Minibinder design against the bacterial DUF4911 domain-containing protein

Target sequence: MNPPTEIVLRTFKIEPKEIVFIKAILESYEGMVVMRTLEVGQPIIELLIAHDFSETIARVLEDLKKQVVLEEVPRPENAPSWP

Starting binder sequence: SSSSDEDERRVRRRLERLAAAAGGKFAIIRAIVAAMASASGKRRPRRFRRNLAAVILGEKPAIEVVEDMLSELDPEERKELLAELEAALEELEQ

Modelled complex:
């Protein structure tokens, strides 16, 4: 069975001190994006973005890059499936 | 009389100055998040998340989020949040 279509995955390396702030920002967009942490010590975060809101979330991410280090990285090969 | 009222006026003035600065909405959001993480109780109001989204999209002034949060709290909780907000704001201005 195929996963739901219309999802965008993006993966970022961030600074540990910013995880609470970044999480608060992204969780405010309930229904548009879901965030999880892939690696705790360096946090690498992954965003599951609803396609219909991908442009909105991209604008949020661009503003966020002006405030924090947000380095997009390739998705790790060992990243777990989304639940 | 109420030192809590004086504290609230002081915090509001600092937030108003910050709101006028470039990038100030994110500085206010940082202060709110830091204060929420530090305060005992630890529960985030449900309106907090929706208010943040509205601020980031430009639909709501960041200072209104602070006022909404304070209006939901009992006096002891308000005093604690105001203290943590002021500490976070001082760290940002440093």

Every structure and binding effect described here is a computational prediction, not a measurement.

1. Versus the starting binder, the candidate with lysine in place of Arg30, in helix 2, is probably the weaker binder. Neither has a reliable placement on the target, so contacts cannot explain the difference. The starting binder remains the parent sequence.

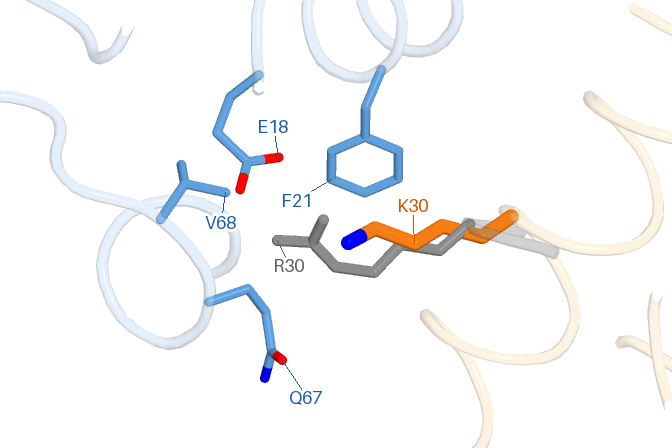
Lysine (orange) in place of binder Arg30 (gray), with target Glu18, Phe21, Gln67 and Val68 (blue). Here and below, any dashes link polar atoms that lie close in one sampled model; a bond that most other predictions lack is treated as absent in the text.

2. With tryptophan in place of Phe26, in binder helix 2, predicted binding is far stronger than that of the parent sequence. The binder now takes a defined position, with Trp26 against target Phe21, Ile25, Asp63, Leu64 and Gln67. The larger ring plausibly covers enough of this partly hydrophobic patch to anchor the complex. This candidate becomes the parent sequence.

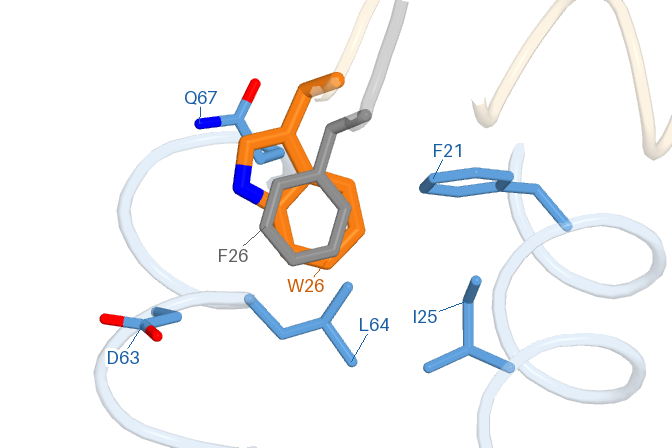
Tryptophan in place of Phe26, with target Phe21, Ile25, Asp63, Leu64 and Gln67.

3. Carrying tyrosine in place of Ile56, in binder helix 3, the complex is predicted to be much less stable. Ile56 rests against target Ile25, Tyr29 and Val60, whereas the candidate has no dependable placement. A long aromatic side chain with a polar tip may not fit there. The change is dropped.

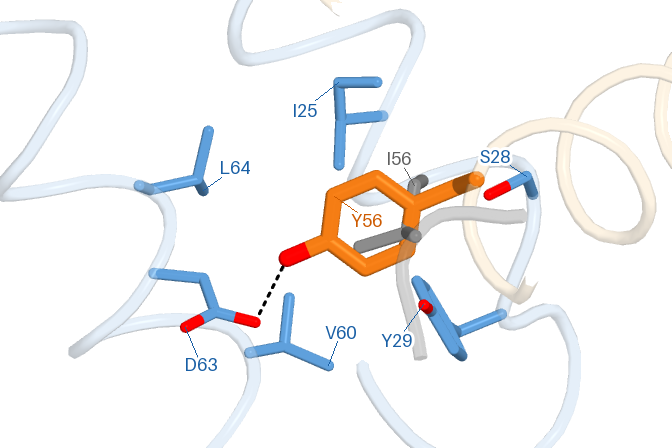
Tyrosine in place of Ile56, with target Ile25, Tyr29 and Val60.

4. The binder receives leucine in place of Arg30, and the computed outcome is a steep decline. Arg30 forms a salt bridge with target Glu18, lies against Phe21 and hydrogen-bonds to the backbone of Gln67. Leucine can make neither polar interaction, which may be why the binding position becomes uncertain. Arg30 stays.

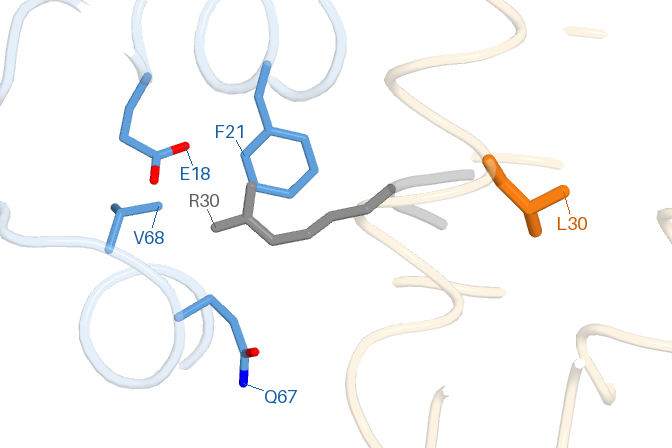
Leucine in place of Arg30, overlaid on the parent's pose, with target Glu18, Phe21 and Gln67.

5. Modelling suggests that, with histidine in place of Ile29 and serine in place of Leu52, the binder loses much of its affinity. In the parent, Ile29 (helix 2) meets target Phe21 and Leu52 (helix 3) meets target Ser28; the candidate has no clear docking position. Lost hydrophobic surface is a likely cause, though neither change is isolated. Both are discarded.

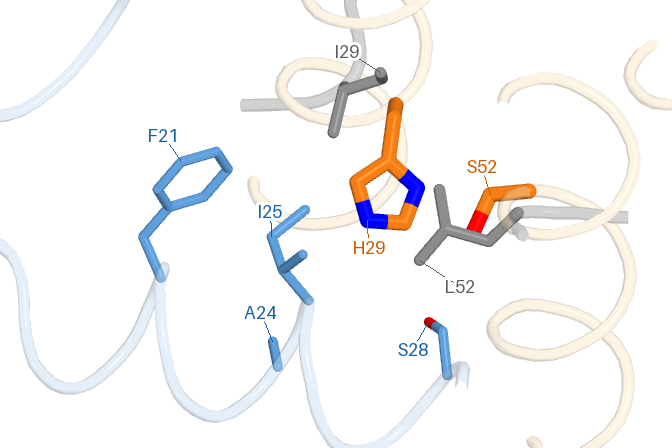
Histidine and serine in place of Ile29 and Leu52, with target Phe21, Ala24, Ile25 and Ser28.

6. Versus the parent sequence, the candidate with proline in place of Ala53 and leucine in place of Ile56, both in helix 3, is predicted to be the stronger binder. Pro53 keeps contact with target Ser28 and Tyr29 but loses alanine's backbone hydrogen bond to Tyr29. Leu56 keeps target Tyr29 and gives up Ile25 and Val60. Elsewhere, binder Val33 gains target Val20 and binder Leu52 gains target Ile25, while binder Ile29 loosens from target Phe21. The helices may settle into a better fit, but neither change can be credited alone. Both are carried forward.

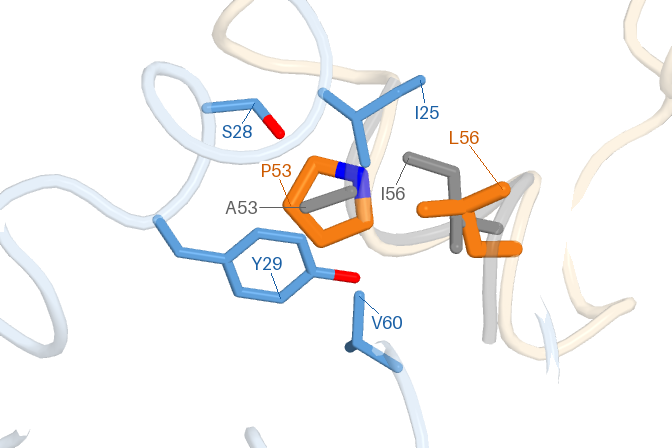
Proline and leucine in place of Ala53 and Ile56, with target Ile25, Ser28, Tyr29 and Val60.

7. With isoleucine in place of Arg30, modelled binding is far weaker than that of the parent sequence. The binder no longer docks convincingly. Like leucine, isoleucine cannot reproduce arginine's bonds to target Glu18 and the Gln67 backbone, so hydrophobicity beside target Phe21 seems insufficient. The parent is unchanged.

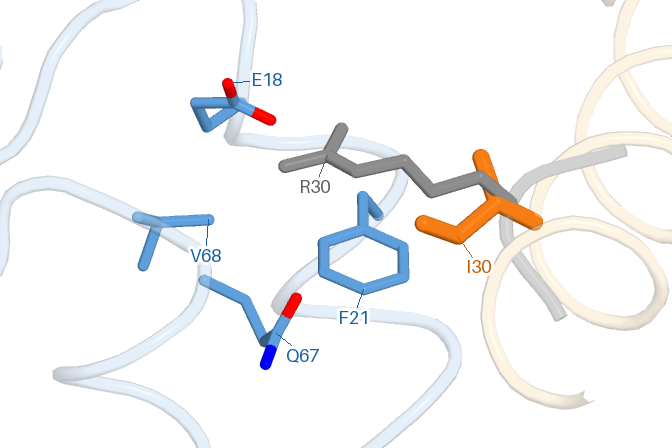
Isoleucine in place of Arg30, overlaid on the parent's pose, with target Glu18, Phe21 and Gln67.

8. Carrying methionine in place of Leu73, in a binder loop, the modelled complex appears more stable than the parent's. Neither residue touches the target consistently, so the contacts do not explain the gain. Met73 joins the parent sequence.

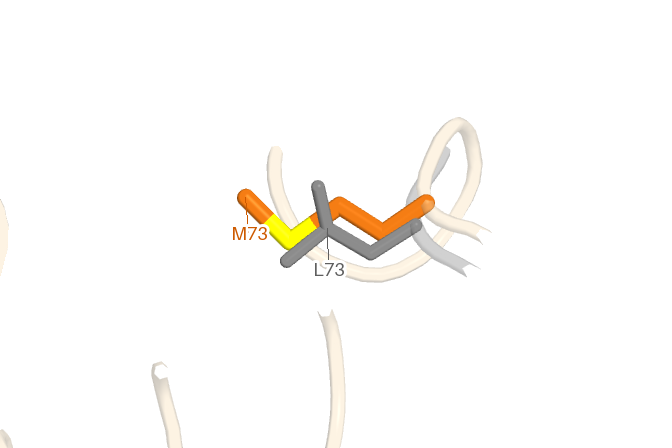
Methionine in place of Leu73, with no target residue near enough to draw.

9. The binder receives leucine in place of Ile29, and the predicted outcome is a decline. Both side chains only graze target Phe21 and Ile25. Binder Trp26 gains target Asp63 while binder Pro53 loses target Ser28, suggesting that the altered branching shifts how the binder sits. Ile29 is retained.

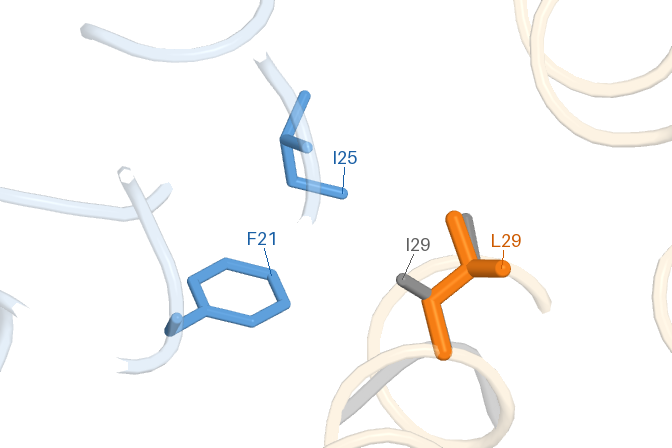
Leucine in place of Ile29, with target Phe21 and Ile25.

10. Modelling suggests that, with asparagine in place of Ile29 and phenylalanine in place of Val33, both in helix 2, the binder loses a great deal of affinity. In the parent, Ile29 brushes target Phe21 and Ile25, and binder Val33 nestles against target Val20, Phe21 and Ala24. The candidate cannot be placed reliably. Added polarity at 29, crowding at 33 or both could be responsible. Neither change is kept.

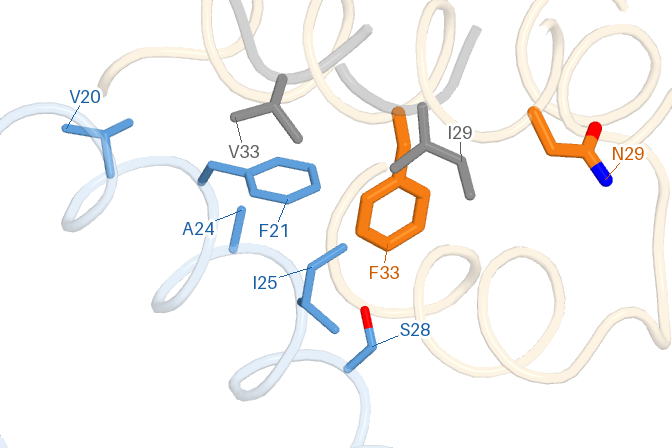
Asparagine and phenylalanine in place of Ile29 and Val33, overlaid on the parent's pose, with target Val20, Phe21, Ala24 and Ile25.

11. Versus the parent sequence, the candidate with glutamine in place of Arg49, in helix 3, is expected to be the weaker binder. Arg49 lies against target Glu27, whereas glutamine only skims Ala24, Glu27 and Ser28. Binder Phe48 also loses target Ala24. Arginine's reach, and perhaps its charge, may suit this acidic spot, although no salt bridge is seen. Arg49 stays.

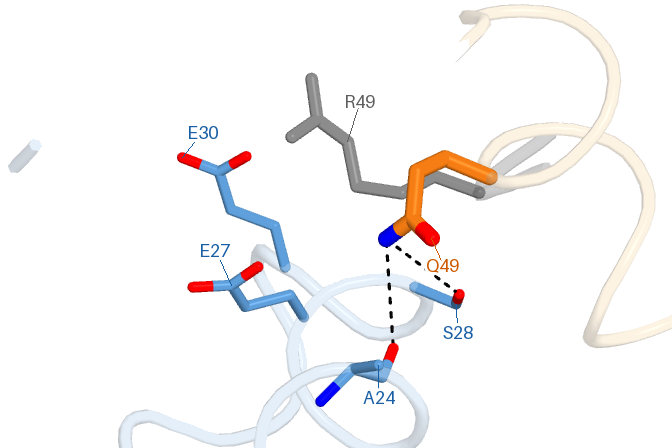
Glutamine in place of Arg49, with target Ala24, Glu27, Ser28 and Glu30.

12. With leucine in place of Trp26 and glycine in place of Arg49, computed binding is far weaker than that of the parent sequence. The tryptophan covers target Phe21, Leu64 and Gln67, and the arginine meets target Glu27; without them no definite arrangement emerges. Both changes shrink interface side chains, but their effects cannot be separated. Both are dropped.

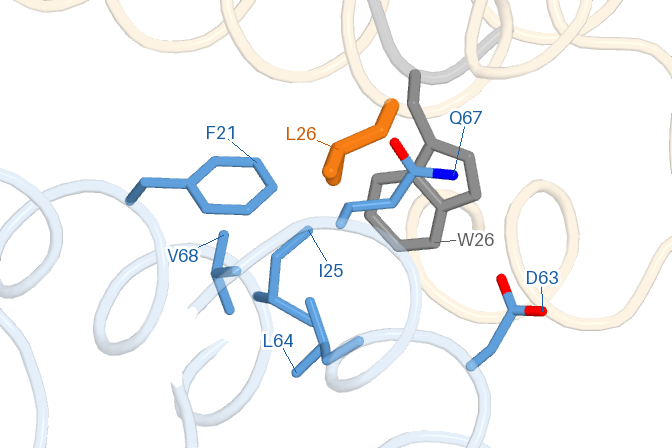
Leucine in place of Trp26, with target Phe21, Ile25, Leu64 and Gln67.

13. Carrying lysine in place of Arg30, now in the current parent sequence, the complex is predicted to be much less stable. Lys30 still lies against target Phe21, and binder Trp26 gains target Asp63, but the salt bridge to target Glu18 and the hydrogen bond to the Gln67 backbone disappear. Positive charge alone seems insufficient; arginine's broad guanidinium group can probably engage both partners at once. The change is rejected.

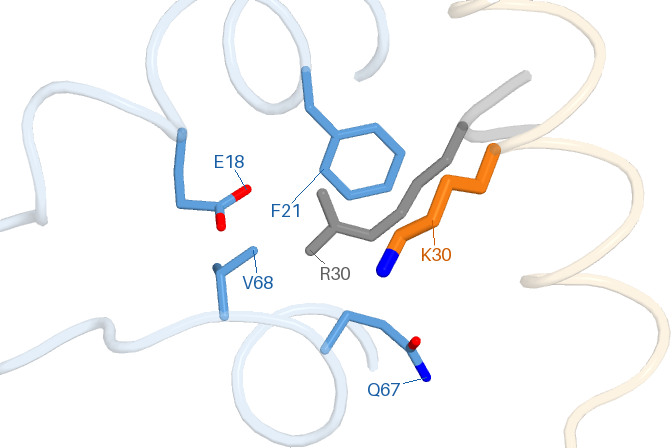
Lysine in place of Arg30, with target Glu18, Phe21, Gln67 and Val68.

14. The binder receives isoleucine in place of Val33 and alanine in place of Pro53, and predicted binding declines. Ile33 adds target Ile25 to valine's contacts, and binder Leu56 also reaches it. However, Ala53 keeps target Ser28 without Tyr29, and binder Trp26, Phe48 and Leu52 lose target Leu64, Ala24 and Ile25, respectively. The losses seem to outweigh the gains, and either change could cause them. The parent is unchanged.

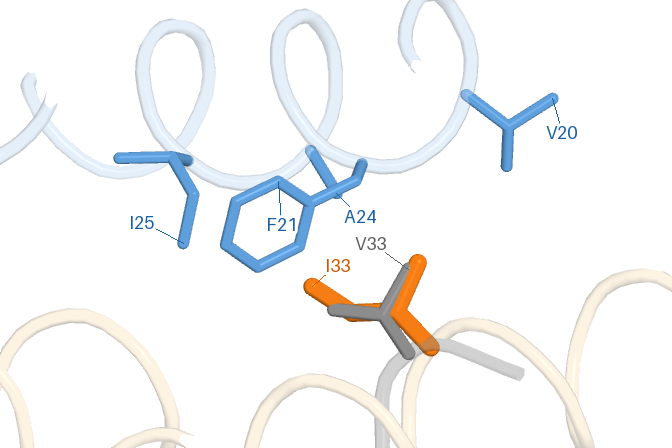
Isoleucine in place of Val33, with target Val20, Phe21, Ala24 and Ile25.

15. Modelling suggests that, with isoleucine in place of Leu89, in helix 5, the binder gains affinity. This position makes no lasting target contact before or after, leaving the gain unexplained. Ile89 is carried forward.

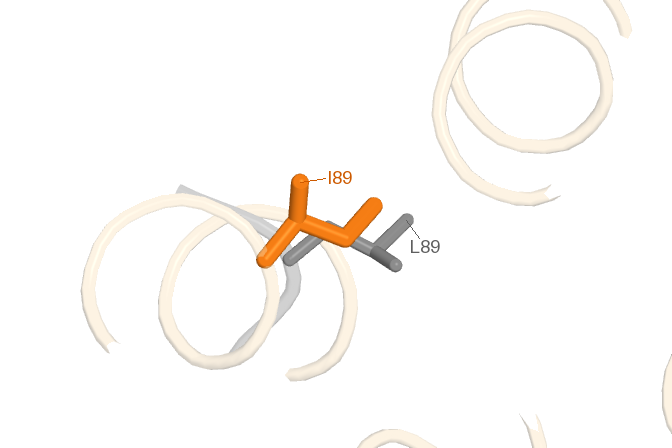
Isoleucine in place of Leu89, with no target residue near enough to draw.

16. Versus the parent sequence, the candidate with glutamate in place of Leu56 is predicted to be by far the weaker binder. Leu56 leans on target Tyr29, while the candidate finds no settled position. Burying a negative charge against this largely nonpolar surface is probably costly. Leu56 stays.

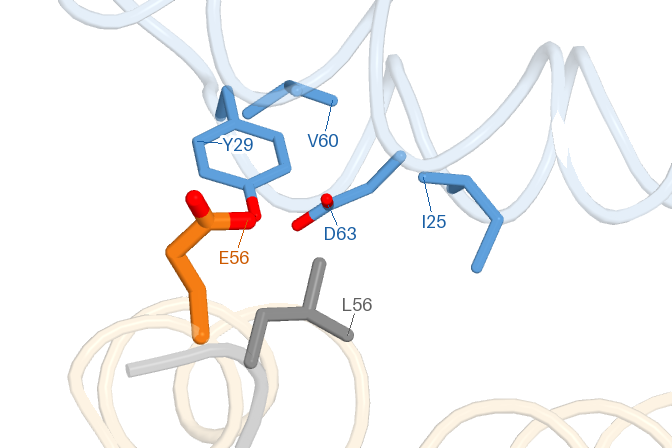
Glutamate in place of Leu56, with target Ile25, Tyr29, Val60 and Asp63.

17. With valine in place of Ile29, expected binding is far weaker than that of the parent sequence. Either residue makes only glancing contact with target Phe21 and Ile25. Binder Trp26 gains target Asp63 and binder Leu56 gains target Ile25, but binder Phe48 loses target Ala24 and binder Arg49 loses target Glu27 and Ser28. As with leucine here, the effect looks indirect: isoleucine's shape may help align helices 2 and 3. The change is dropped.

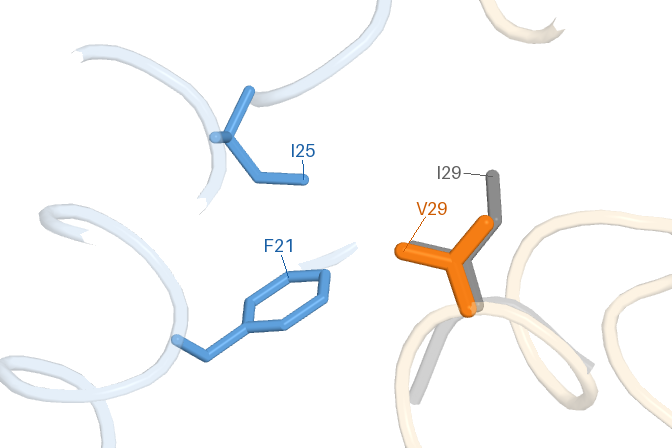
Valine in place of Ile29, with target Phe21 and Ile25.

18. Carrying tryptophan in place of Arg30 and phenylalanine in place of Leu52, the modelled complex appears much less stable than the parent's. No trustworthy placement remains. Tryptophan cannot replace the salt bridge to target Glu18, and phenylalanine may crowd target Ile25 and Ser28, where leucine fits. Neither change is isolated, and neither is kept.

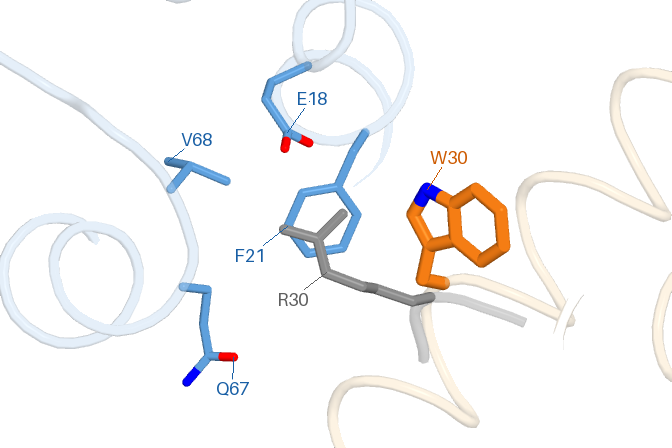
Tryptophan and phenylalanine in place of Arg30 and Leu52, overlaid on the parent's pose, with target Glu18, Phe21 and Gln67.

The best design overall is candidate 15: SSSSDEDERRVRRRLERLAAAAGGKWAIIRAIVAAMASASGKRRPRRFRRNLPAVLLGEKPAIEVVEDMLSEMDPEERKELLAELEAAIEELEQ

It differs from the start by Trp26, Pro53, Leu56, Met73 and Ile89. Its predicted binding is far stronger, and its interface is modelled with confidence.

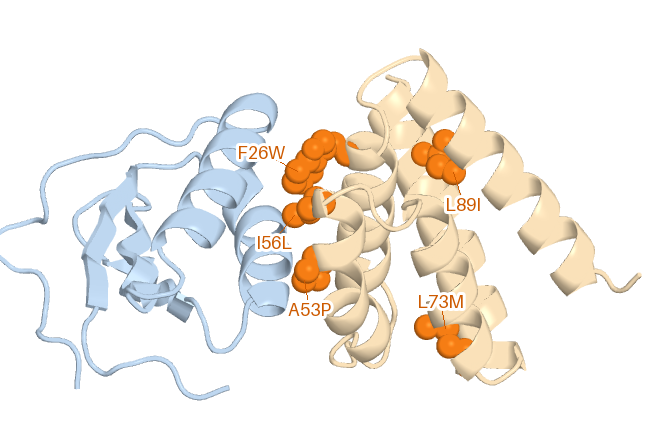
The final complex, with the target pale blue, the binder pale orange and side chains that differ from the start as orange spheres.

On binder helix 2, the predictions favor tryptophan at 26, against target Phe21, Ile25, Leu64 and Gln67, and arginine at 30, linking target Glu18 and the Gln67 backbone. A compact valine at 33 suits target Val20, Phe21 and Ala24, though alternatives appear only in paired changes. Isoleucine is preferred at 29 despite its slight contact.

On binder helix 3, they favor arginine at 49 beside target Glu27 and Ser28. Nonpolar binder residues Phe48, Leu52, Pro53 and Leu56 cover target Ala24, Ile25, Ser28 and Tyr29, with the gain from Pro53 and Leu56 shown only as a pair. Binder Met73 and Ile89 are favored without steady target contact. The predictions argue against replacing binder Arg30, even with lysine, against even conservative changes at 29, against shortening the side chain at 49, and against tyrosine or glutamate at 56.